# Shaping an antibody Fv against a thiamine-binding domain protein

Our target was a thiamine-binding protein domain-containing protein from Methylothermaceae. The site in question spanned helices, strands and a short connecting loop.

Target sequence: MQIQVEFSIVPIGGDPHLARDIARCQQILLEHGLHVELHAMGTNIEGDWDTVMTAIRACHQALHQAGRPRLYGVLKIVSAGDGEKPFEDKVNRVQQFMVAGAD

Starting Fv: VH: QVQLQQSGPRLVRPSQTLSLTCAISGDSIIGEYQFWSWIRQSPSRGLEWLGRTLLIYGPSNKYAVSVESRITVNPDTSRNQFTLQLNSVTPEDTALYYCARGSQELRSPHVLDYWGQGTLVTVSS VL: QSALTQPASVSGSPGQSITISCTGTSSDFGNGHPVHWYQQHPDKAPKVLLYEVNKRPSGVSSRFSGSKSGNTASLTISGLQAEDQADYHCQSIDSDFLTVFGGGTKLTVL

Backbone model:
């Protein structure tokens, strides 16, 4: 089952500088063959349910192993039933309507 | 324009080490979504992925199980290139060798969008 | 050997539609691993034709389409043309997320 996810992961306590943690998670997501887009508030992921969830668990495991004892994660998930159309680039669709306003 | 230029010997003796270089122009080996891969092709085996390096969070190398005991892929960030070393070669390692880049534009890191010109390497006495 | 199975060859006449299959194992392919397709003309490196099952890069004709059901992915070429004569390769990832290729399919345009 294909899903779209907005993923964020925030260490609780310890060093507040997260760039290294985010880069490590990014590497893990990319290595799992997922469609990935990093943004300021998290990471957008598209892929198979089981692959996405496996990769997210791997991110948690990697950060714990690197000395982060507690992590707060948020997932927003969109799924569609069989026979529905593929996910589209929602940002591009909105931008098209903004430019075409006289239509 | 991204280009991958291969160099290295075309004849290698059995039991020796095969070494190839892939020089990158029009792009940087340090990139956000870029796997840098080696692939080989033969009539009997088709395309065979050998391994890759990823430099987003320091070097991360992965190799095909069939060659993992003999292969090393080395990035060289100062020269903007990466190399293949395959030890203890046999005639079964005779193939057309390619380097390739994982796609940044398609945001699909295993997709190989730019390929080197290919180097036919013969392993023979 | 290849973890993905393709027919060694297929043929068709100009204007016809043909389909090239790519079959993997249920433990890998059935878990929604991505499938990519490459076209390779003689003496050239492979070129991306489709990615993530059915997505076309810019510049690839809509005559090329892809699908995946269960353990089998398919590349369909409609309105077959002489320049479509080439080798076609499928690609996915295995259960360890390492890249794997199919054995390749030679398409002959009659």

Every structure and binding outcome here was predicted by computer, and none was measured. Residues are numbered sequentially along each chain, not by an antibody scheme. Each mutant was made from the running best, initially the starting Fv, and compared with it.

## Heavy-chain arginine 107 to asparagine

We begin in CDR-H3, with heavy-chain arginine 107 to asparagine. The starting Fv had no reliable placement on the target, so the arginine had no assignable contacts. The mutant underperformed in silico and was dropped. Its placement was also uncertain, leaving no structural explanation.

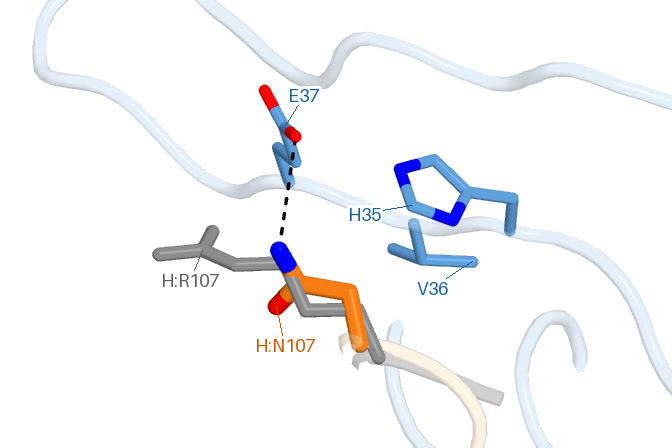
Heavy-chain arginine 107 (gray) to asparagine (orange), with target His35, Val36 and Glu37 in blue. Only one of the repeated predictions is pictured each time, with dashes for its possible hydrogen bonds; the text goes by what most predictions agree on, which may be fewer bonds.

## Heavy-chain proline 59 to glycine, light-chain phenylalanine 97 to tyrosine

Next came heavy-chain proline 59 to glycine in CDR-H2 and light-chain phenylalanine 97 to tyrosine in CDR-L3, again without known prior contacts. Predicted binding improved, and this became the running best. A defined pose emerged: the Gly59 backbone hydrogen-bonded to target Gln27, and Tyr97 rested against target His32 and Thr51. Removing proline may have freed the loop, though this pair could not separate the two effects.

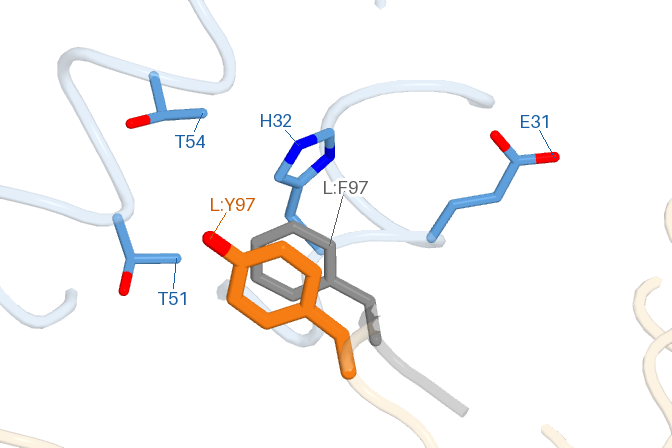
Light-chain phenylalanine 97 to tyrosine, with target Glu31, His32, Thr51 and Thr54.

## Heavy-chain leucine 54 to tryptophan

Heavy-chain Leu54, which lay against target Leu30 from CDR-H2, became tryptophan. The modelled interface deteriorated, so leucine stayed. The indole reached target Gln27, Leu30 and Glu31, but the pose shifted, and heavy-chain Arg107 lost its bonds to target His35 and Glu46. The ring was probably too bulky.

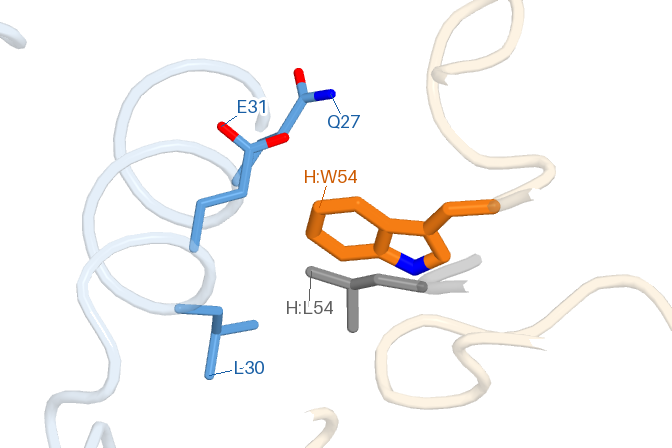
Heavy-chain leucine 54 to tryptophan, with target Gln27, Leu30 and Glu31.

## Heavy-chain arginine 52 to asparagine, tyrosine 57 to phenylalanine

In the same loop, heavy-chain Arg52 grazed target Glu31, and Tyr57 touched target Ala23. With asparagine and phenylalanine in their respective places, the modelled interaction got much weaker, and the mutant was discarded. No dependable pose remained to show which substitution was responsible.

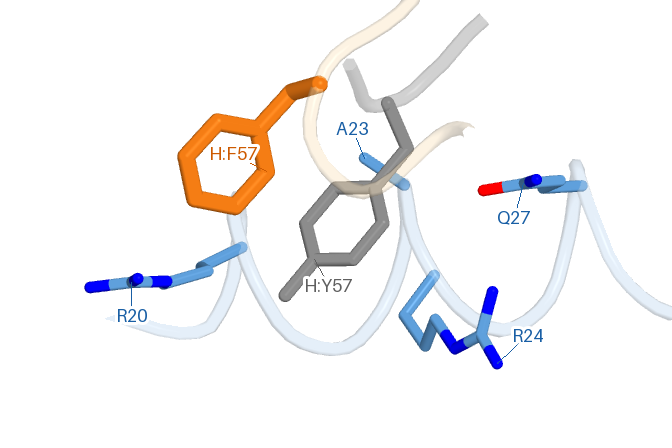
Heavy-chain tyrosine 57 to phenylalanine, with target Arg20, Ala23, Arg24 and Gln27.

## Heavy-chain isoleucine 30 to serine, arginine 107 to glycine

Now consider heavy-chain isoleucine 30 to serine with arginine 107 to glycine. Ile30, in CDR-H1, had no lasting target contact, whereas Arg107 hydrogen-bonded to target His35 and formed salt bridges with target Glu37 and Glu46. The pair outperformed the running best in silico and replaced it.

Gly107 held target His35 through its backbone. Elsewhere, heavy-chain Tyr33 gained a hydrogen bond to target Gln26, and heavy-chain Arg52 a salt bridge to target Glu31, while CDR-H3 lost some packing on target Gly33 and Leu34. Glycine may have let the loops settle differently, but Ser30 could also have contributed.

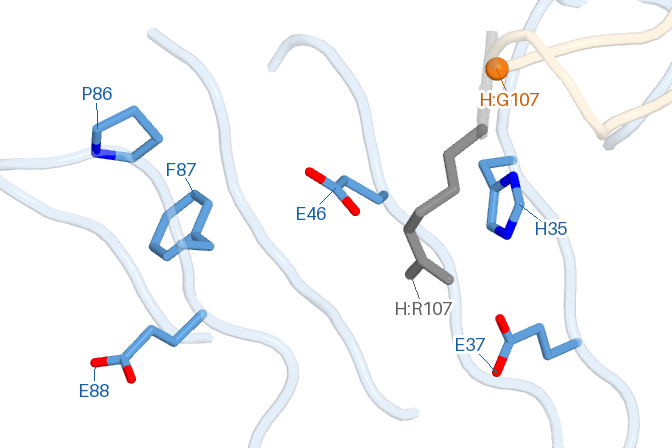
Heavy-chain arginine 107 to glycine, with target residues including His35, Glu37 and Glu46.

## Heavy-chain isoleucine 56 to aspartate

Heavy-chain Ile56 in CDR-H2 leaned on target Ala23 and Gln27, its backbone hydrogen-bonding to the latter. Changing it to aspartate was expected to reduce affinity, so isoleucine remained. Asp56 only brushed target Gln27; a short, charged side chain presumably packed poorly on this helix.

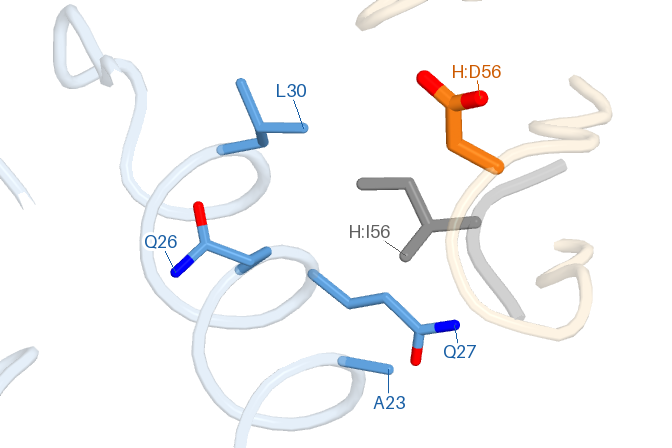
Heavy-chain isoleucine 56 to aspartate, with target Ala23, Gln26, Gln27 and Leu30.

## Heavy-chain glycine 107 to tyrosine

Back in CDR-H3, heavy-chain Gly107, whose backbone bonded to target His35, became tyrosine. Predicted binding was reduced, and glycine was kept. The hydrogen bond survived, but heavy-chain Ile56 and Ser108 lost their packing on target Ala23 and Gly33, respectively. The ring added no contact of its own and may have restricted the loop.

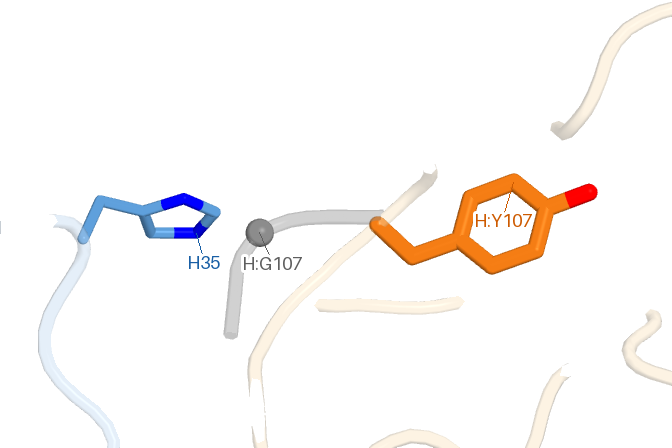
Heavy-chain glycine 107 to tyrosine, with target His35.

## Heavy-chain tyrosine 33 to leucine

In CDR-H1, heavy-chain Tyr33 hydrogen-bonded to target Gln26 and touched target Leu30. With leucine there, the modelled interaction got weaker, and the substitution was rejected. Leu33 kept the hydrophobic contact but lost the hydrogen bond, suggesting that tyrosine's reach and hydroxyl mattered.

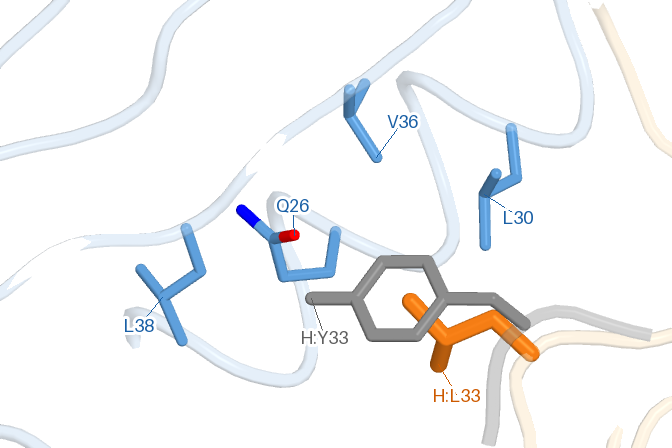
Heavy-chain tyrosine 33 to leucine, with target Gln26, Leu30, Val36 and Leu38.

## Heavy-chain histidine 110 to leucine

Heavy-chain His110 in CDR-H3 hydrogen-bonded to the backbone of target Glu31. With leucine there, the modelled interface improved, giving a new running best. Leu110 settled against target Gly33, and heavy-chain Ser108 traded packing on that glycine for a hydrogen bond to its backbone. Heavy-chain Tyr57 also gained packing on target Gln27. A nonpolar side chain may have fitted better over the target loop, where glycine leaves the backbone exposed.

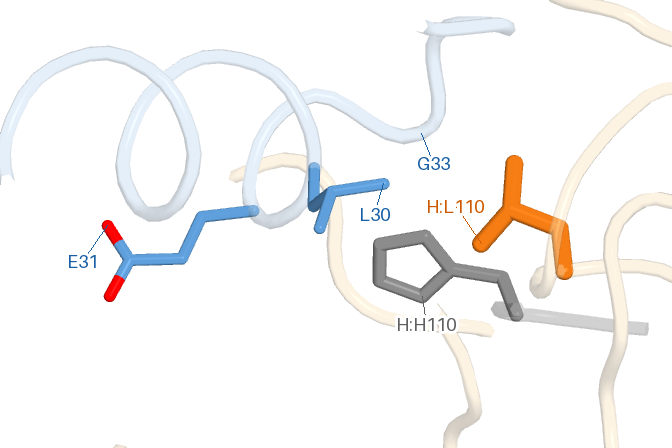
Heavy-chain histidine 110 to leucine, with target Leu30, Glu31 and Gly33.

## Heavy-chain glutamine 104 to tryptophan

Nearby, heavy-chain Gln104 lay along target His35 and Val36, hydrogen-bonding to the valine's backbone. Substituting tryptophan sharply reduced predicted binding, so glutamine stayed. The Fv could no longer be placed reliably. A rigid indole probably could not mimic a slender amide against the strand.

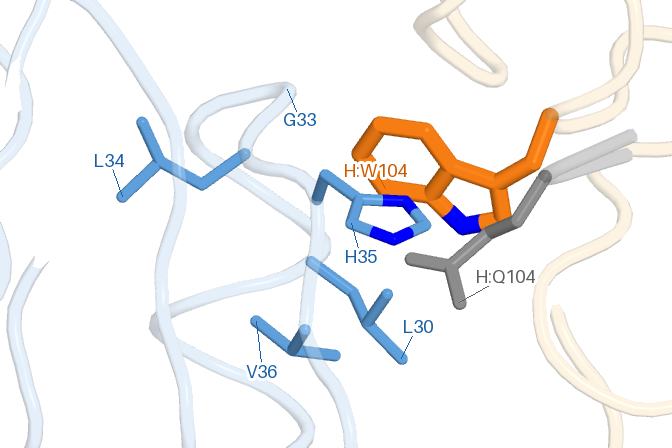
Heavy-chain glutamine 104 to tryptophan, with target Leu30, Gly33, Leu34, His35 and Val36.

## Heavy-chain phenylalanine 35 to arginine, leucine 54 to tyrosine

Heavy-chain Phe35 in CDR-H1 and Leu54 both touched target Leu30. They became arginine and tyrosine, respectively. This mutant underperformed badly in silico and was set aside, with no trustworthy pose. Charge or extra bulk beside the target leucine could have been the cause, but neither substitution was tested alone.

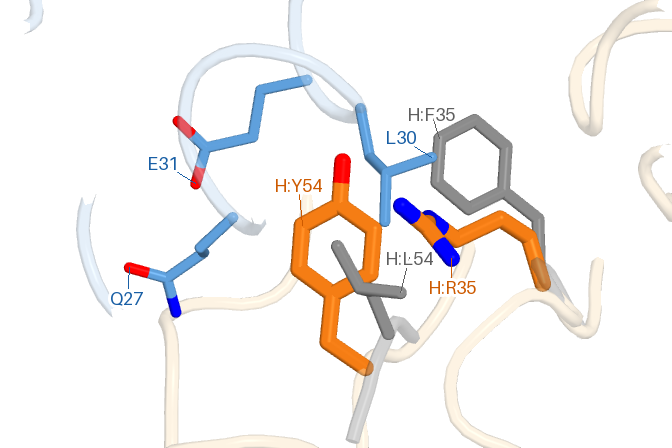
Heavy-chain phenylalanine 35 to arginine and leucine 54 to tyrosine, overlaid on the earlier pose, with target Gln27, Leu30 and Glu31.

## Heavy-chain glycine 59 to leucine, serine 108 to glycine

Here heavy-chain glycine 59 to leucine accompanied serine 108 to glycine. The Gly59 backbone had bonded to target Gln27, and Ser108 to the backbone of target Gly33. The modelled interface deteriorated severely, and neither was retained. Leu59 found no stable partner, Gly108 merely skimmed the target, and heavy-chain Tyr57 and Ser60 lost packing on the helix. Both loops appeared disturbed, so either substitution could have been responsible.

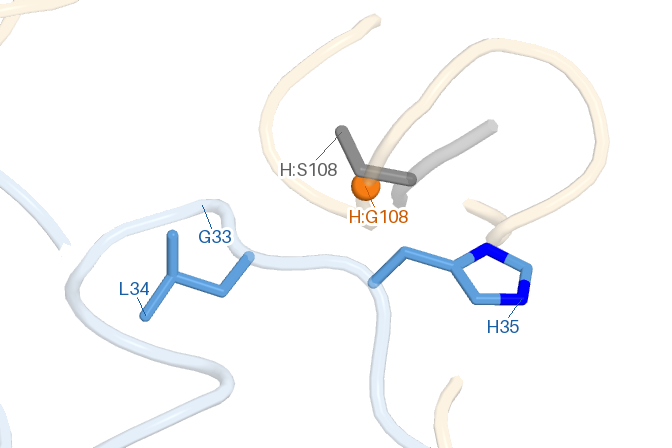
Heavy-chain serine 108 to glycine, with target Gly33, Leu34 and His35.

## Light-chain tyrosine 97 to arginine

Light-chain Tyr97 covered target His32, Thr51 and Thr54. Arginine in its place was expected to reduce affinity and was not adopted. It still touched target His32, adding a hydrogen bond, but left both threonines. A broad ring apparently suited this patch better than a flexible, charged chain.

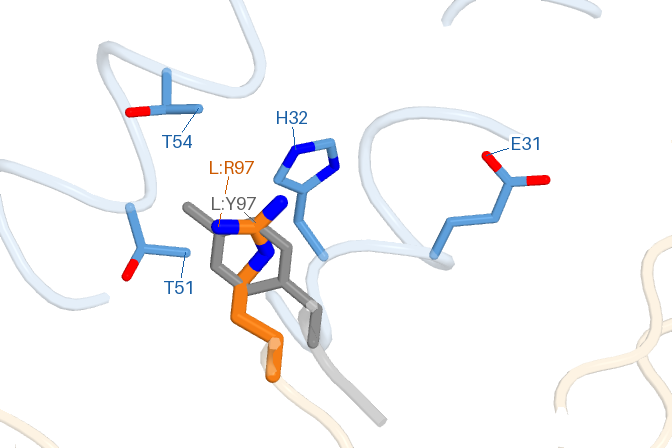
Light-chain tyrosine 97 to arginine, with target Glu31, His32, Thr51 and Thr54.

## Heavy-chain glutamate 32 to threonine, light-chain glycine 32 to isoleucine

Heavy-chain Glu32 in CDR-H1, which grazed target Leu30, became threonine, while light-chain Gly32 in CDR-L1, which brushed target Asp48 and Thr51, became isoleucine. Predicted binding was essentially unchanged, and the running best stood. The threonine's contact was just as faint, and the isoleucine made none consistently, so both positions seemed peripheral.

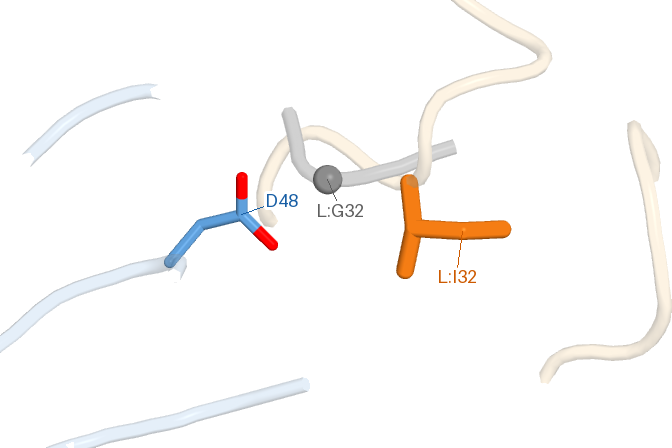
Light-chain glycine 32 to isoleucine, with target Asp48.

## Heavy-chain isoleucine 56 to tyrosine, glutamine 104 to serine

This mutant combined heavy-chain isoleucine 56 to tyrosine with glutamine 104 to serine. Ile56 had engaged target Gln26 and Gln27, and Gln104 target His35 and Val36. The modelled interaction became far weaker, and the pair was dropped. Without a credible pose, we can only suspect that serine was too short for the strand or tyrosine too large for the helix.

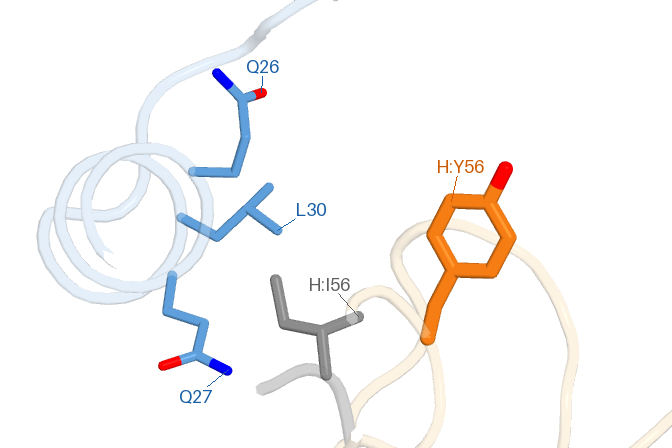
Heavy-chain isoleucine 56 to tyrosine, with target Gln26, Gln27 and Leu30.

## Heavy-chain tyrosine 57 to phenylalanine, light-chain tyrosine 97 to phenylalanine

Heavy-chain Tyr57 spanned target Arg20, Ala23, Arg24 and Gln27, and light-chain Tyr97 covered target His32, Thr51 and Thr54. Changing both to phenylalanine gave about the same performance in silico, so the tyrosines stayed. Both rings kept their packing, although position 57's backbone bond to target Gln27 was no longer seen. The hydroxyls seemed dispensable. Looking back, this hinted that heavy-chain Gly59 drove the gain in its earlier pair, and heavy-chain Asn52 the loss in its own.

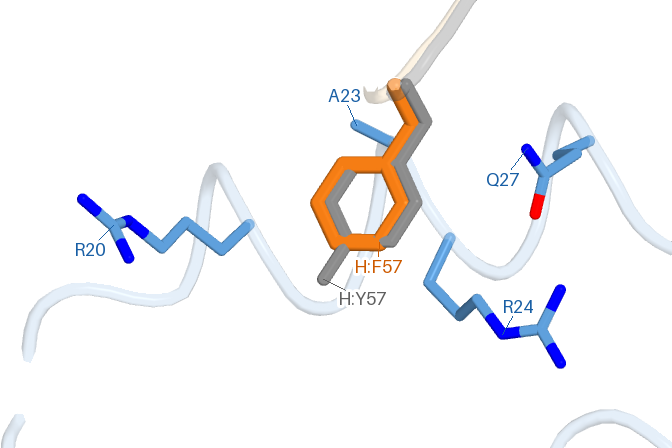
Heavy-chain tyrosine 57 to phenylalanine, with target Arg20, Ala23, Arg24 and Gln27.

## Heavy-chain arginine 52 to histidine, leucine 54 to methionine

Heavy-chain Arg52, in faint contact with target Glu31, became histidine, and Leu54, against target Leu30, became methionine. Predicted binding fell, and the running best held. His52 hydrogen-bonded to target Glu31, and Met54 touched target Gln27, Leu30 and Glu31. However, heavy-chain Tyr33 lost its bond to target Gln26, and light-chain Lys55 its salt bridge to target Glu46. Those losses may have outweighed the local gains.

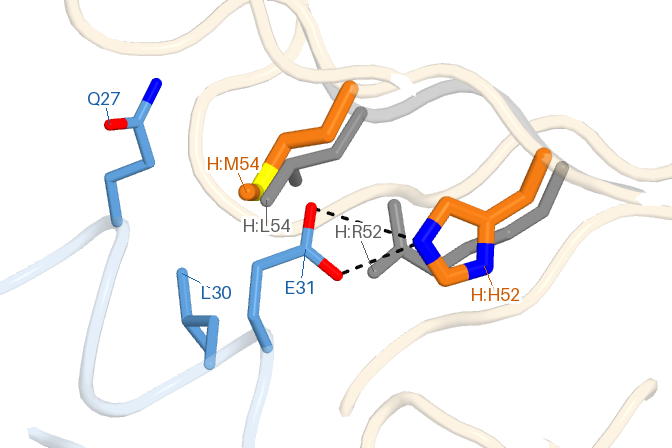
Heavy-chain arginine 52 to histidine and leucine 54 to methionine, with target Gln27, Leu30 and Glu31.

## The substitutions carried forward

The overall best carried heavy-chain isoleucine 30 to serine, proline 59 to glycine, arginine 107 to glycine and histidine 110 to leucine, plus light-chain phenylalanine 97 to tyrosine. It far outperformed the start in silico, and its interface was predicted with moderate confidence.

Final Fv: VH: QVQLQQSGPRLVRPSQTLSLTCAISGDSISGEYQFWSWIRQSPSRGLEWLGRTLLIYGGSNKYAVSVESRITVNPDTSRNQFTLQLNSVTPEDTALYYCARGSQELGSPLVLDYWGQGTLVTVSS VL: QSALTQPASVSGSPGQSITISCTGTSSDFGNGHPVHWYQQHPDKAPKVLLYEVNKRPSGVSSRFSGSKSGNTASLTISGLQAEDQADYHCQSIDSDYLTVFGGGTKLTVL

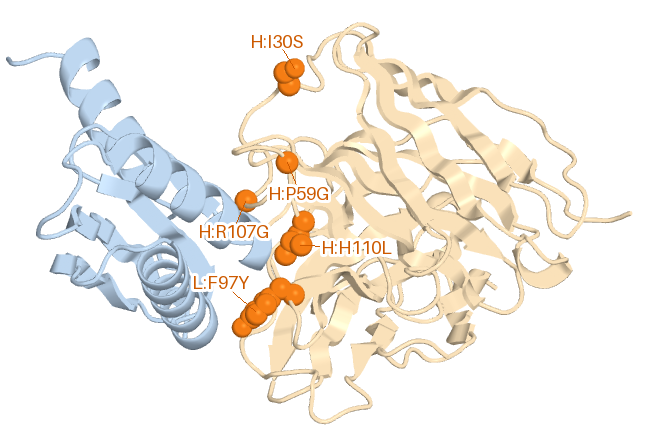
The final complex, with the target pale blue, the Fv pale orange and side chains differing from the start as orange spheres.

So what did this target want from a binder? Along its helix, the predictions favored heavy-chain Tyr33, Phe35, Leu54 and Pro109 clustered around target Leu30, with the tyrosine also bonding to target Gln26. Around target Gln27, they favored backbone hydrogen bonds from the heavy-chain CDR-H2, with isoleucine at 56, an aromatic ring at 57 and glycine at 59.

At the target's loop and strand, they favored heavy-chain Gln104 and Ser108 bonding to the backbone, a flexible glycine at 107 and a nonpolar leucine at 110. Light-chain position 97 was best served by an aromatic ring, while light-chain Lys55 paired with target Glu46.

The predictions argued against charge at the packing positions, notably heavy-chain 56 and light-chain 97, and against large rings at heavy-chain 54, 104 and 107. They also warned against judging a substitution by its own new contacts, since these sometimes came with losses elsewhere in the interface.